Scientist: The target is pyrroloquinoline quinone biosynthesis protein D from Sphingomonadales: MTDALRKLDDTYSETAIDDEIVLMSLRSGDFFSLQGTARSIWLLIDGSRTRANIVAALAAEYGVEPGAIAPDLDAFVAELQGVGVLAGG

The starting design is an 88-residue minibinder: SEVDEAYRRLRRILASDISPPDALERFRDALEELREAVARRPSPASEVKLRLAERYYAILEKIVNDPDLSEEQKEIFRRGLRRPIRRF

Structure prediction before any mutation:
């Protein structure tokens, strides 16, 4: 689907350390830590899930309305796009 | 203290210009000293330092041993370890 969030796999390397994912940007050499909900969102981005799919999945998991999740997800997606590991923006 | 001295050694290695393979080797040696120091006098503070050191070791090991990274890319990431890891 054209709406699916897409990782730009050739812009970063990643490593898993216990329940943390560390992203290593090939563009800047900066390191980013993904834990908790941020890690869960990152793992849900599999090339087939839209922003809405992920909001719905998290809302269901946390037992809350999608509107309670959507702004935080949108901000996080924008950050990932801003550092260049997600397409778009 | 013995823990603080070992931990400062690890931080100096990360801050240095030492090449990725040499940095990994020196870090491993210093980490072993930290592990022993924490085991002798465990505390919440020393265990936090050990956890942070283990995290950096895992990252450095990945950088050095990743077959998909070029030597130039390993140097970029090695230098990047001098900067804080940003939490999302």
């Amino acid at each position: 689907m054209t709406d699916a969030l897409r990782k730009l796999d050739d812009t970063y390397s990643e490593t898993a350390i216990d329940d943390e994912i560390v992203l290593m940007s090939l563009r800047s050499g900066d390191f980013f830590s993904l834990q908790g909900t941020a890690r869960s969102i990152w793992l849900l981005i599999d090339g087939s899930r839209t922003r809405a799919n992920i909001v719905a999945a998290l809302a269901a998991e946390y037992g809350v309305e999608p509107g309670a999740i959507a702004p935080d997800l949108d901000a996080f997606v924008a950050e990932l796009q801003g550092v260049g590991v997600l397409a778009g923006g | 203290s013995e823990v603080d001295e070992a931990y400062r050694r690890l931080r100096r290695i990360l801050a240095s210009d030492i090449s990725p393979p040499d940095a990994l080797e020196r870090f491993r040696d210093a980490l072993e000293e930290l592990r022993e120091a924490v085991a002798r006098r465990p505390s919440p503070a020393s265990e936090v330092k050990l956890r942070l050191a283990e995290r950096y070791y895992a990252i450095l090991e990945k950088i050095v041993n990743d077959p998909d990274l070029s030597e130039e890319q390993k140097e970029i990431f090695r230098r990047g370890l001098r900067r804080p890891i940003r939490r999302f």

Where do they meet?

Colleague: Mostly on the target's strands. Binder helices 3 and 4 cover target Ile17, Val22, Met24 and Phe31, while the binder's tail pairs with the backbone of target Phe31 and Ser33. All structures and outcomes here are computed, with nothing measured in an assay. I label target residues as such; all others are the binder's.

Scientist: What is the expected effect of p.Arg55Asn/p.Ile63Asp/p.Gly80Ser/p.Ile85Tyr?

Colleague: Binding is expected to diminish greatly. Arg55 originally forms a salt bridge with target Glu20, and Ile63 and Ile85 rest against target Phe31. The variant has no reliable placement, perhaps because it removes that charge pair and puts an acid beside an aromatic ring.

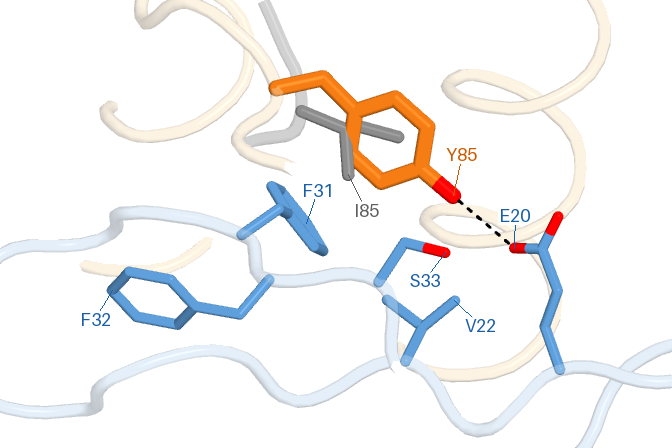
The mutation p.Ile85Tyr near target Phe31, Phe32 and Ser33, with the old side chain gray, the new one orange and target residues blue. In every panel, a dashed line is a polar contact in that particular model; the discussion ignores those that don't recur across predictions.

Scientist: Should p.Arg55Glu/p.Lys62Arg/p.Gln73Arg/p.Leu81Ile be avoided?

Colleague: Yes, predicted binding drops sharply, and no dependable complex emerges. Glu55 would face target Glu20, plausibly turning attraction into repulsion, though three other contacting residues change too.

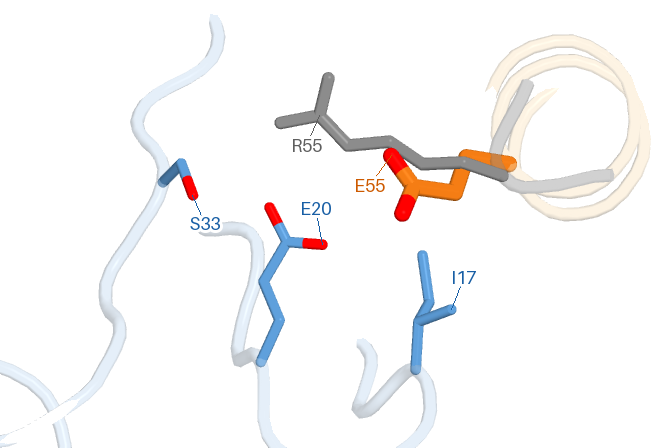
The mutation p.Arg55Glu, overlaid on the earlier pose, near target Ile17 and Glu20.

Scientist: Is p.Ile76Thr/p.Ile85Tyr deleterious to binding?

Colleague: Yes, severely so in the prediction, which cannot settle on a pose. Ile76 only grazes target Gly29, whereas Ile85 lies against target Phe31, Phe32 and Ser33. I suspect tyrosine fits poorly there, but neither mutation is isolated.

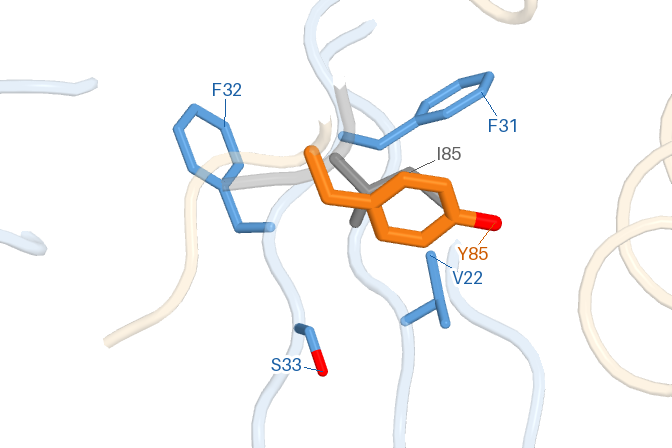
The mutation p.Ile85Tyr with target Val22, Phe31, Phe32 and Ser33.

Scientist: What should I expect from p.Arg55Lys/p.Phe77Leu/p.Arg79Glu/p.Ile85Ala?

Colleague: Weaker predicted binding. Lys55 keeps the bridge to target Glu20 and reaches target Val22 and Ser33. However, Leu77 retains only target Met24 and Leu26 as partners, and Ala85 loses steady contact, so reduced packing may outweigh the gains. Position 79 stays out of contact.

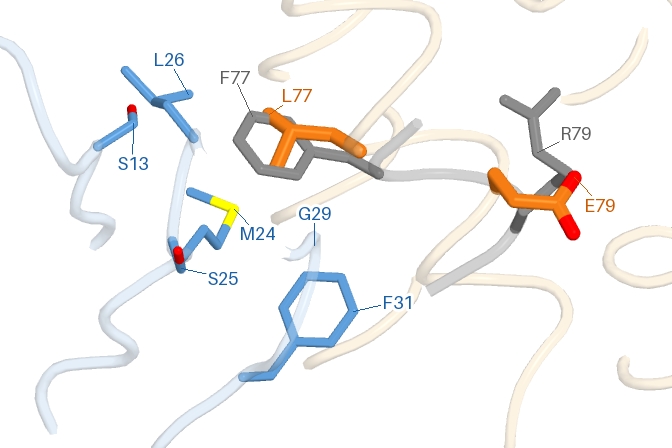
The mutations p.Phe77Leu/p.Arg79Glu with target Met24, Leu26 and Phe31.

Scientist: Should I avoid p.Leu81Gly/p.Arg86His/p.Arg87His/p.Phe88Leu?

Colleague: Yes, modelled binding falls steeply, leaving the placement uncertain. Phe88 normally nestles among target Phe32, Leu34, Phe76, Glu79, Leu80 and Val83, and Leu81 meets target Phe31. Shrinking both probably leaves hydrophobic surface uncovered.

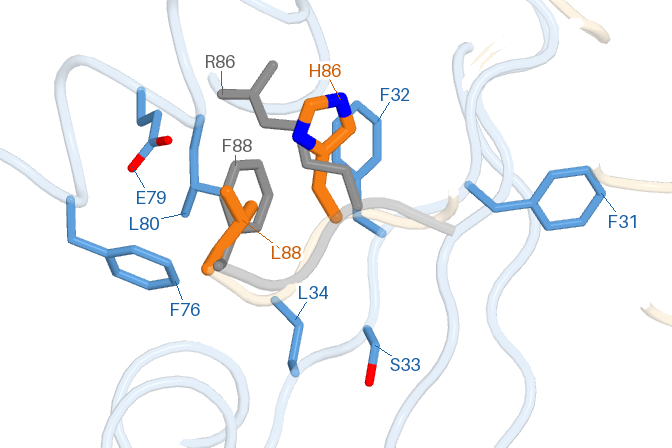
The mutations p.Arg86His/p.Phe88Leu with target Phe32, Leu34 and Phe76.

Scientist: Does p.Arg55Asn/p.Lys62Asn/p.Ile85Trp/p.Arg87Val harm binding?

Colleague: Yes, the predicted harm is large. Without a trustworthy structure, I can only infer that losing the charge facing target Glu20, or crowding position 85 with tryptophan, contributes.

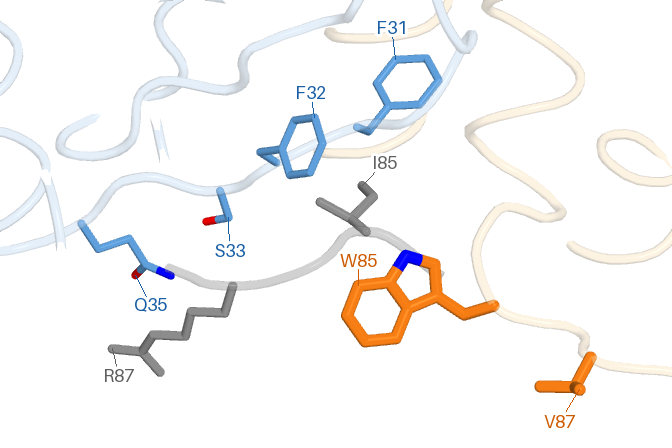
The mutations p.Ile85Trp/p.Arg87Val, overlaid on the earlier pose, near target Phe31, Ser33 and Gln35.

Scientist: How is p.Arg55Lys/p.Leu69Ile expected to affect binding?

Colleague: It is expected to enhance binding greatly, making this the best design so far. Lys55, in helix 3, preserves the bridge to target Glu20 and adds packing against target Val22. Loop residue 69 goes from no steady contact to brushing target Ser13. Ile59 and Ile63 gain target Met24, although Ile59 leaves target Ile17. The helix may sit better, but the credit belongs to the pair.

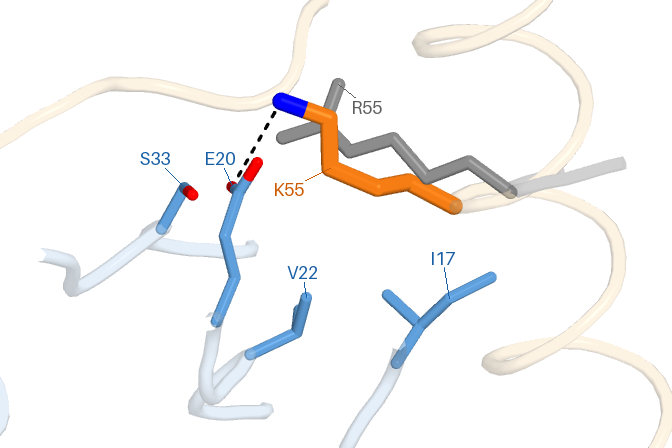
The mutation p.Arg55Lys with target Glu20 and Val22.

Scientist: On that background, should p.Lys62Gln/p.Phe77Leu/p.Gly80Gln/p.Ile85Val be avoided?

Colleague: Yes, computed binding drops heavily, with no credible pose. Beforehand, Lys62 hydrogen-bonds to the backbone of target Glu14, and Gly80 lies close to target Gly29 and Phe31. Glutamine may lack room at 80, though that is conjecture.

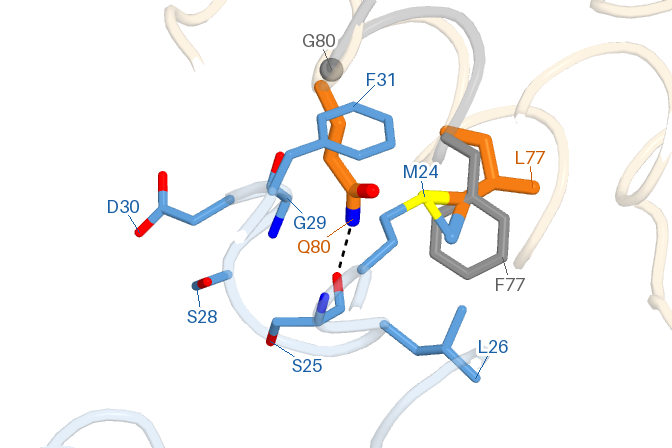
The mutations p.Phe77Leu/p.Gly80Gln with target Met24, Gly29 and Phe31.

Scientist: Is p.Glu54Arg/p.Phe77Leu deleterious?

Colleague: No, it is predicted to be advantageous, and both mutations carry forward. Glu54 merely skims target Ile17, whereas Arg54 forms a salt bridge with target Asp18, plausibly suiting this acidic edge. In helix 4, Leu77 keeps target Met24, Leu26 and Phe31 while giving up target Ser13.

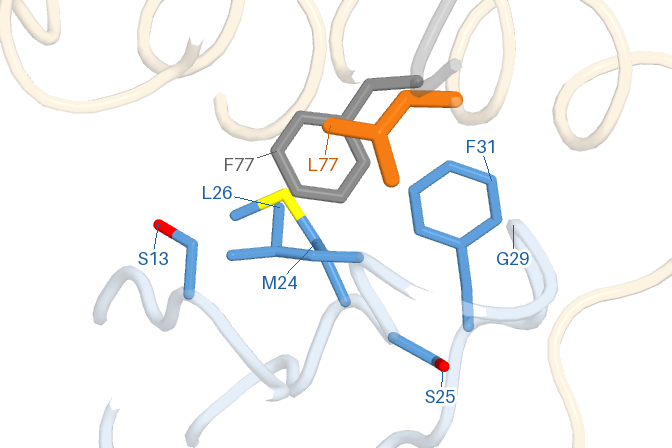
The mutation p.Phe77Leu with target Ser13, Met24, Leu26 and Phe31.

Scientist: What is the expected effect of p.Arg26Leu/p.Arg51Tyr/p.Lys62Thr/p.Asp68Lys?

Colleague: Binding is expected to improve, so all four join the best design so far. Arg51 hardly reaches target Asp18; Tyr51 packs there and hydrogen-bonds to target Glu20 and the backbone of target Ile17. Thr62 retains packing against target Thr15 and Met24 and adds a hydrogen bond to that threonine. Lys68 gains bonds to the backbone of target Asp9 and Tyr12. These polar contacts may share the benefit, while position 26 has no steady contact either way.

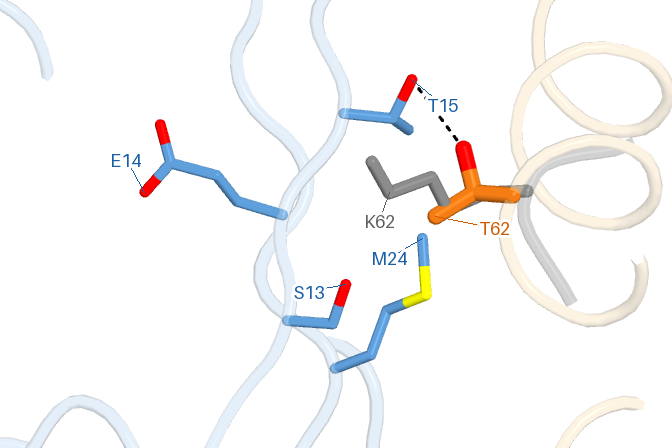
The mutation p.Lys62Thr with target Thr15 and Met24.

Scientist: Should I steer clear of p.Tyr51Phe/p.Ile69Gln/p.Ile76Lys/p.Phe88Thr?

Colleague: Yes, predicted binding is far weaker, and the pose is unresolved. Phenylalanine lacks Tyr51's hydrogen-bonding hydroxyl, and threonine probably cannot fill Phe88's pocket.

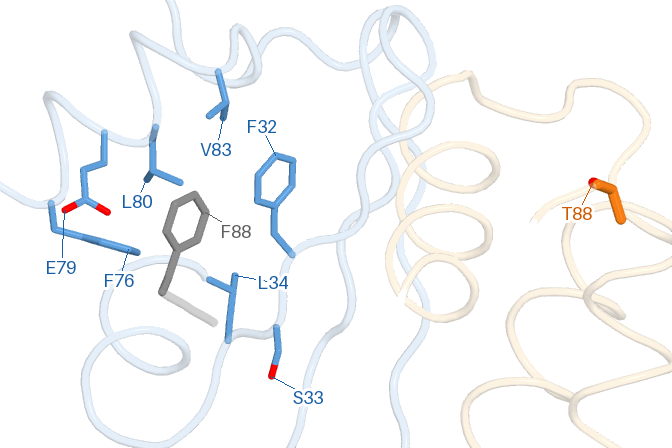
The mutation p.Phe88Thr, overlaid on the earlier pose, near target Phe32, Leu34 and Phe76.

Scientist: Is p.Leu77Phe/p.Ile85Ala/p.Arg87Gln/p.Phe88Asn detrimental?

Colleague: Yes, strongly, according to the prediction. Phe77 touches more target surface than leucine, but Ala85 and Gln87 make no lasting contact. Asn88 loses both the pocket packing and the backbone bond to target Ser33, suggesting a loosened tail.

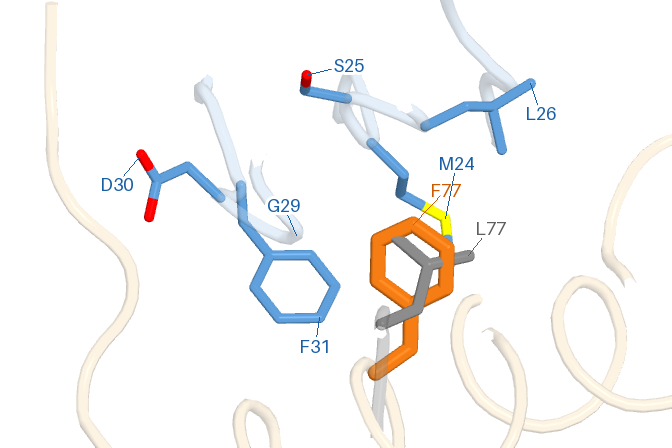
The mutation p.Leu77Phe with target Met24, Leu26 and Phe31.

Scientist: What would p.Arg54Glu/p.Lys55Arg/p.Thr62Lys/p.Lys68Asp do?

Colleague: It is expected to diminish binding greatly, with no convincing complex. This step restores four starting residues, removing the side chains that bond to target Asp18, Thr15, Asp9 and Tyr12. Those interactions probably matter collectively.

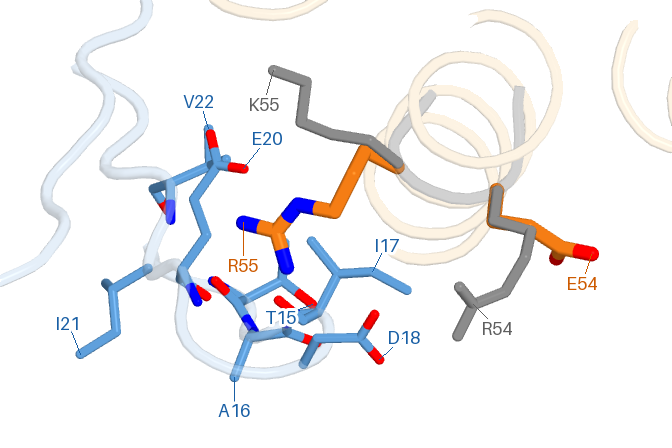
The mutations p.Arg54Glu/p.Lys55Arg, overlaid on the earlier pose, near target Asp18 and Glu20.

Scientist: Should p.Leu77Phe/p.Ile85Ala be avoided?

Colleague: Yes, modelled binding drops. Phe77 again spreads wider, but Ala85 loses target Ser33 while keeping target Phe31 and Phe32. The decline is smaller than when p.Arg87Gln/p.Phe88Asn accompanies these mutations, so that pair carries its own cost.

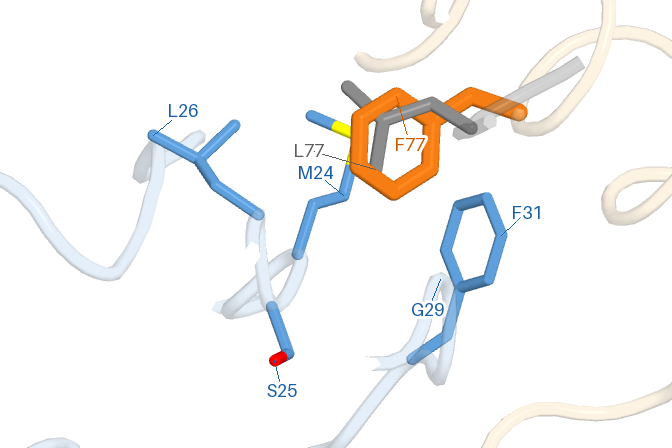
The mutation p.Leu77Phe with target Ser25, Leu26 and Gly29.

Scientist: Is p.Asp66Glu/p.Leu77Met deleterious?

Colleague: Yes, the predicted loss is large. Loop residue Asp66 hydrogen-bonds to target Ser13, which the longer glutamate only brushes. Met77 keeps target Met24 and Phe31 and adds target Leu26. The lost bond may matter, but the contacts hardly explain so large a fall.

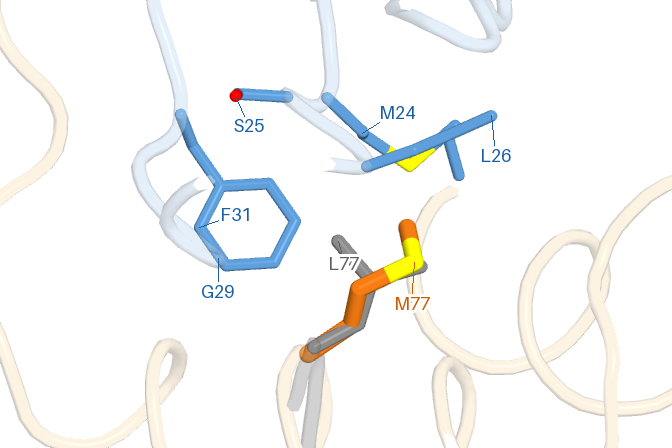
The mutation p.Leu77Met with target Met24, Leu26 and Phe31.

Scientist: What effect is expected from p.Ala58Gln/p.Phe88Tyr?

Colleague: Binding is expected to weaken. Gln58 gains a hydrogen bond to target Thr15, and Tyr88 gains bonds to target Glu79 and Gln35, but loses packing against target Leu80 and Val83. The extra bonds may not compensate for poorer hydrophobic burial.

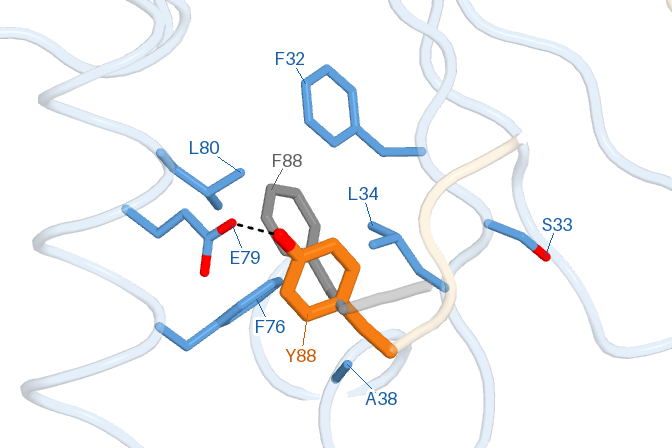
The mutation p.Phe88Tyr with target Phe76, Glu79 and Leu80.

Scientist: Should p.Ile76Phe/p.Arg86Ile be avoided?

Colleague: Not necessarily; it is predicted to be about neutral and is not carried forward. Phe76 turns glancing contacts into packing against target Arg27, Ser28 and Gly29, while Leu77 loses target Met24. Ile86 keeps Arg86's bonds to target Phe31 and Ser33, presumably because they use only the backbone.

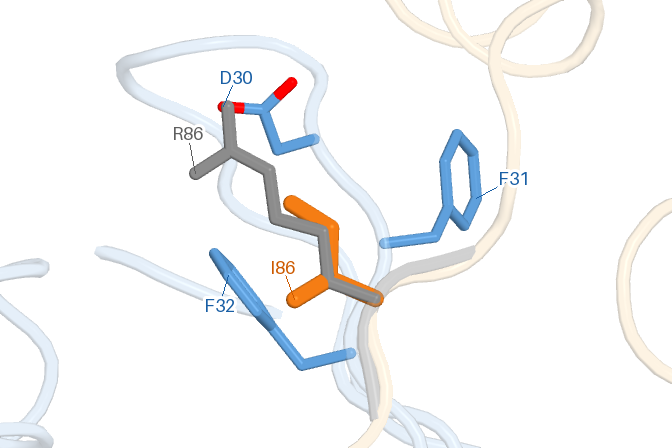
The mutation p.Arg86Ile with target Asp30, Phe31 and Phe32.

Scientist: Which design is best overall?

Colleague: The one carrying p.Arg26Leu/p.Arg51Tyr/p.Glu54Arg/p.Arg55Lys/p.Lys62Thr/p.Asp68Lys/p.Leu69Ile/p.Phe77Leu. It is predicted to bind far better than the start, with a confidently modelled interface: SEVDEAYRRLRRILASDISPPDALELFRDALEELREAVARRPSPASEVKLYLARKYYAILETIVNDPKISEEQKEILRRGLRRPIRRF

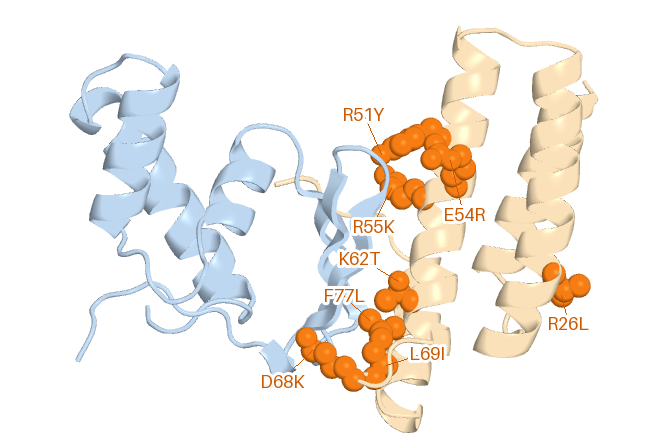
The final complex, with the target pale blue, the binder pale orange and side chains differing from the start as orange spheres.

Scientist: What does this target want from a binder?

Colleague: The predictions favor Arg54 and Lys55 as positive partners for target Asp18 and Glu20, with hydrogen bonding from Tyr51, Thr62, Asp66 and Lys68. They favor aliphatic side chains at 59, 77 and 81 over the patch around target Met24 and Phe31. In the tail, they retain Arg83 against target Asp30, isoleucine at 85, backbone pairing at 86 and phenylalanine in the pocket at 88.

They disfavor combinations that put acids at 54 or 55, resize Ile85, or make Phe88 smaller or more polar. Every step changes several residues, so these preferences at individual positions remain inferences.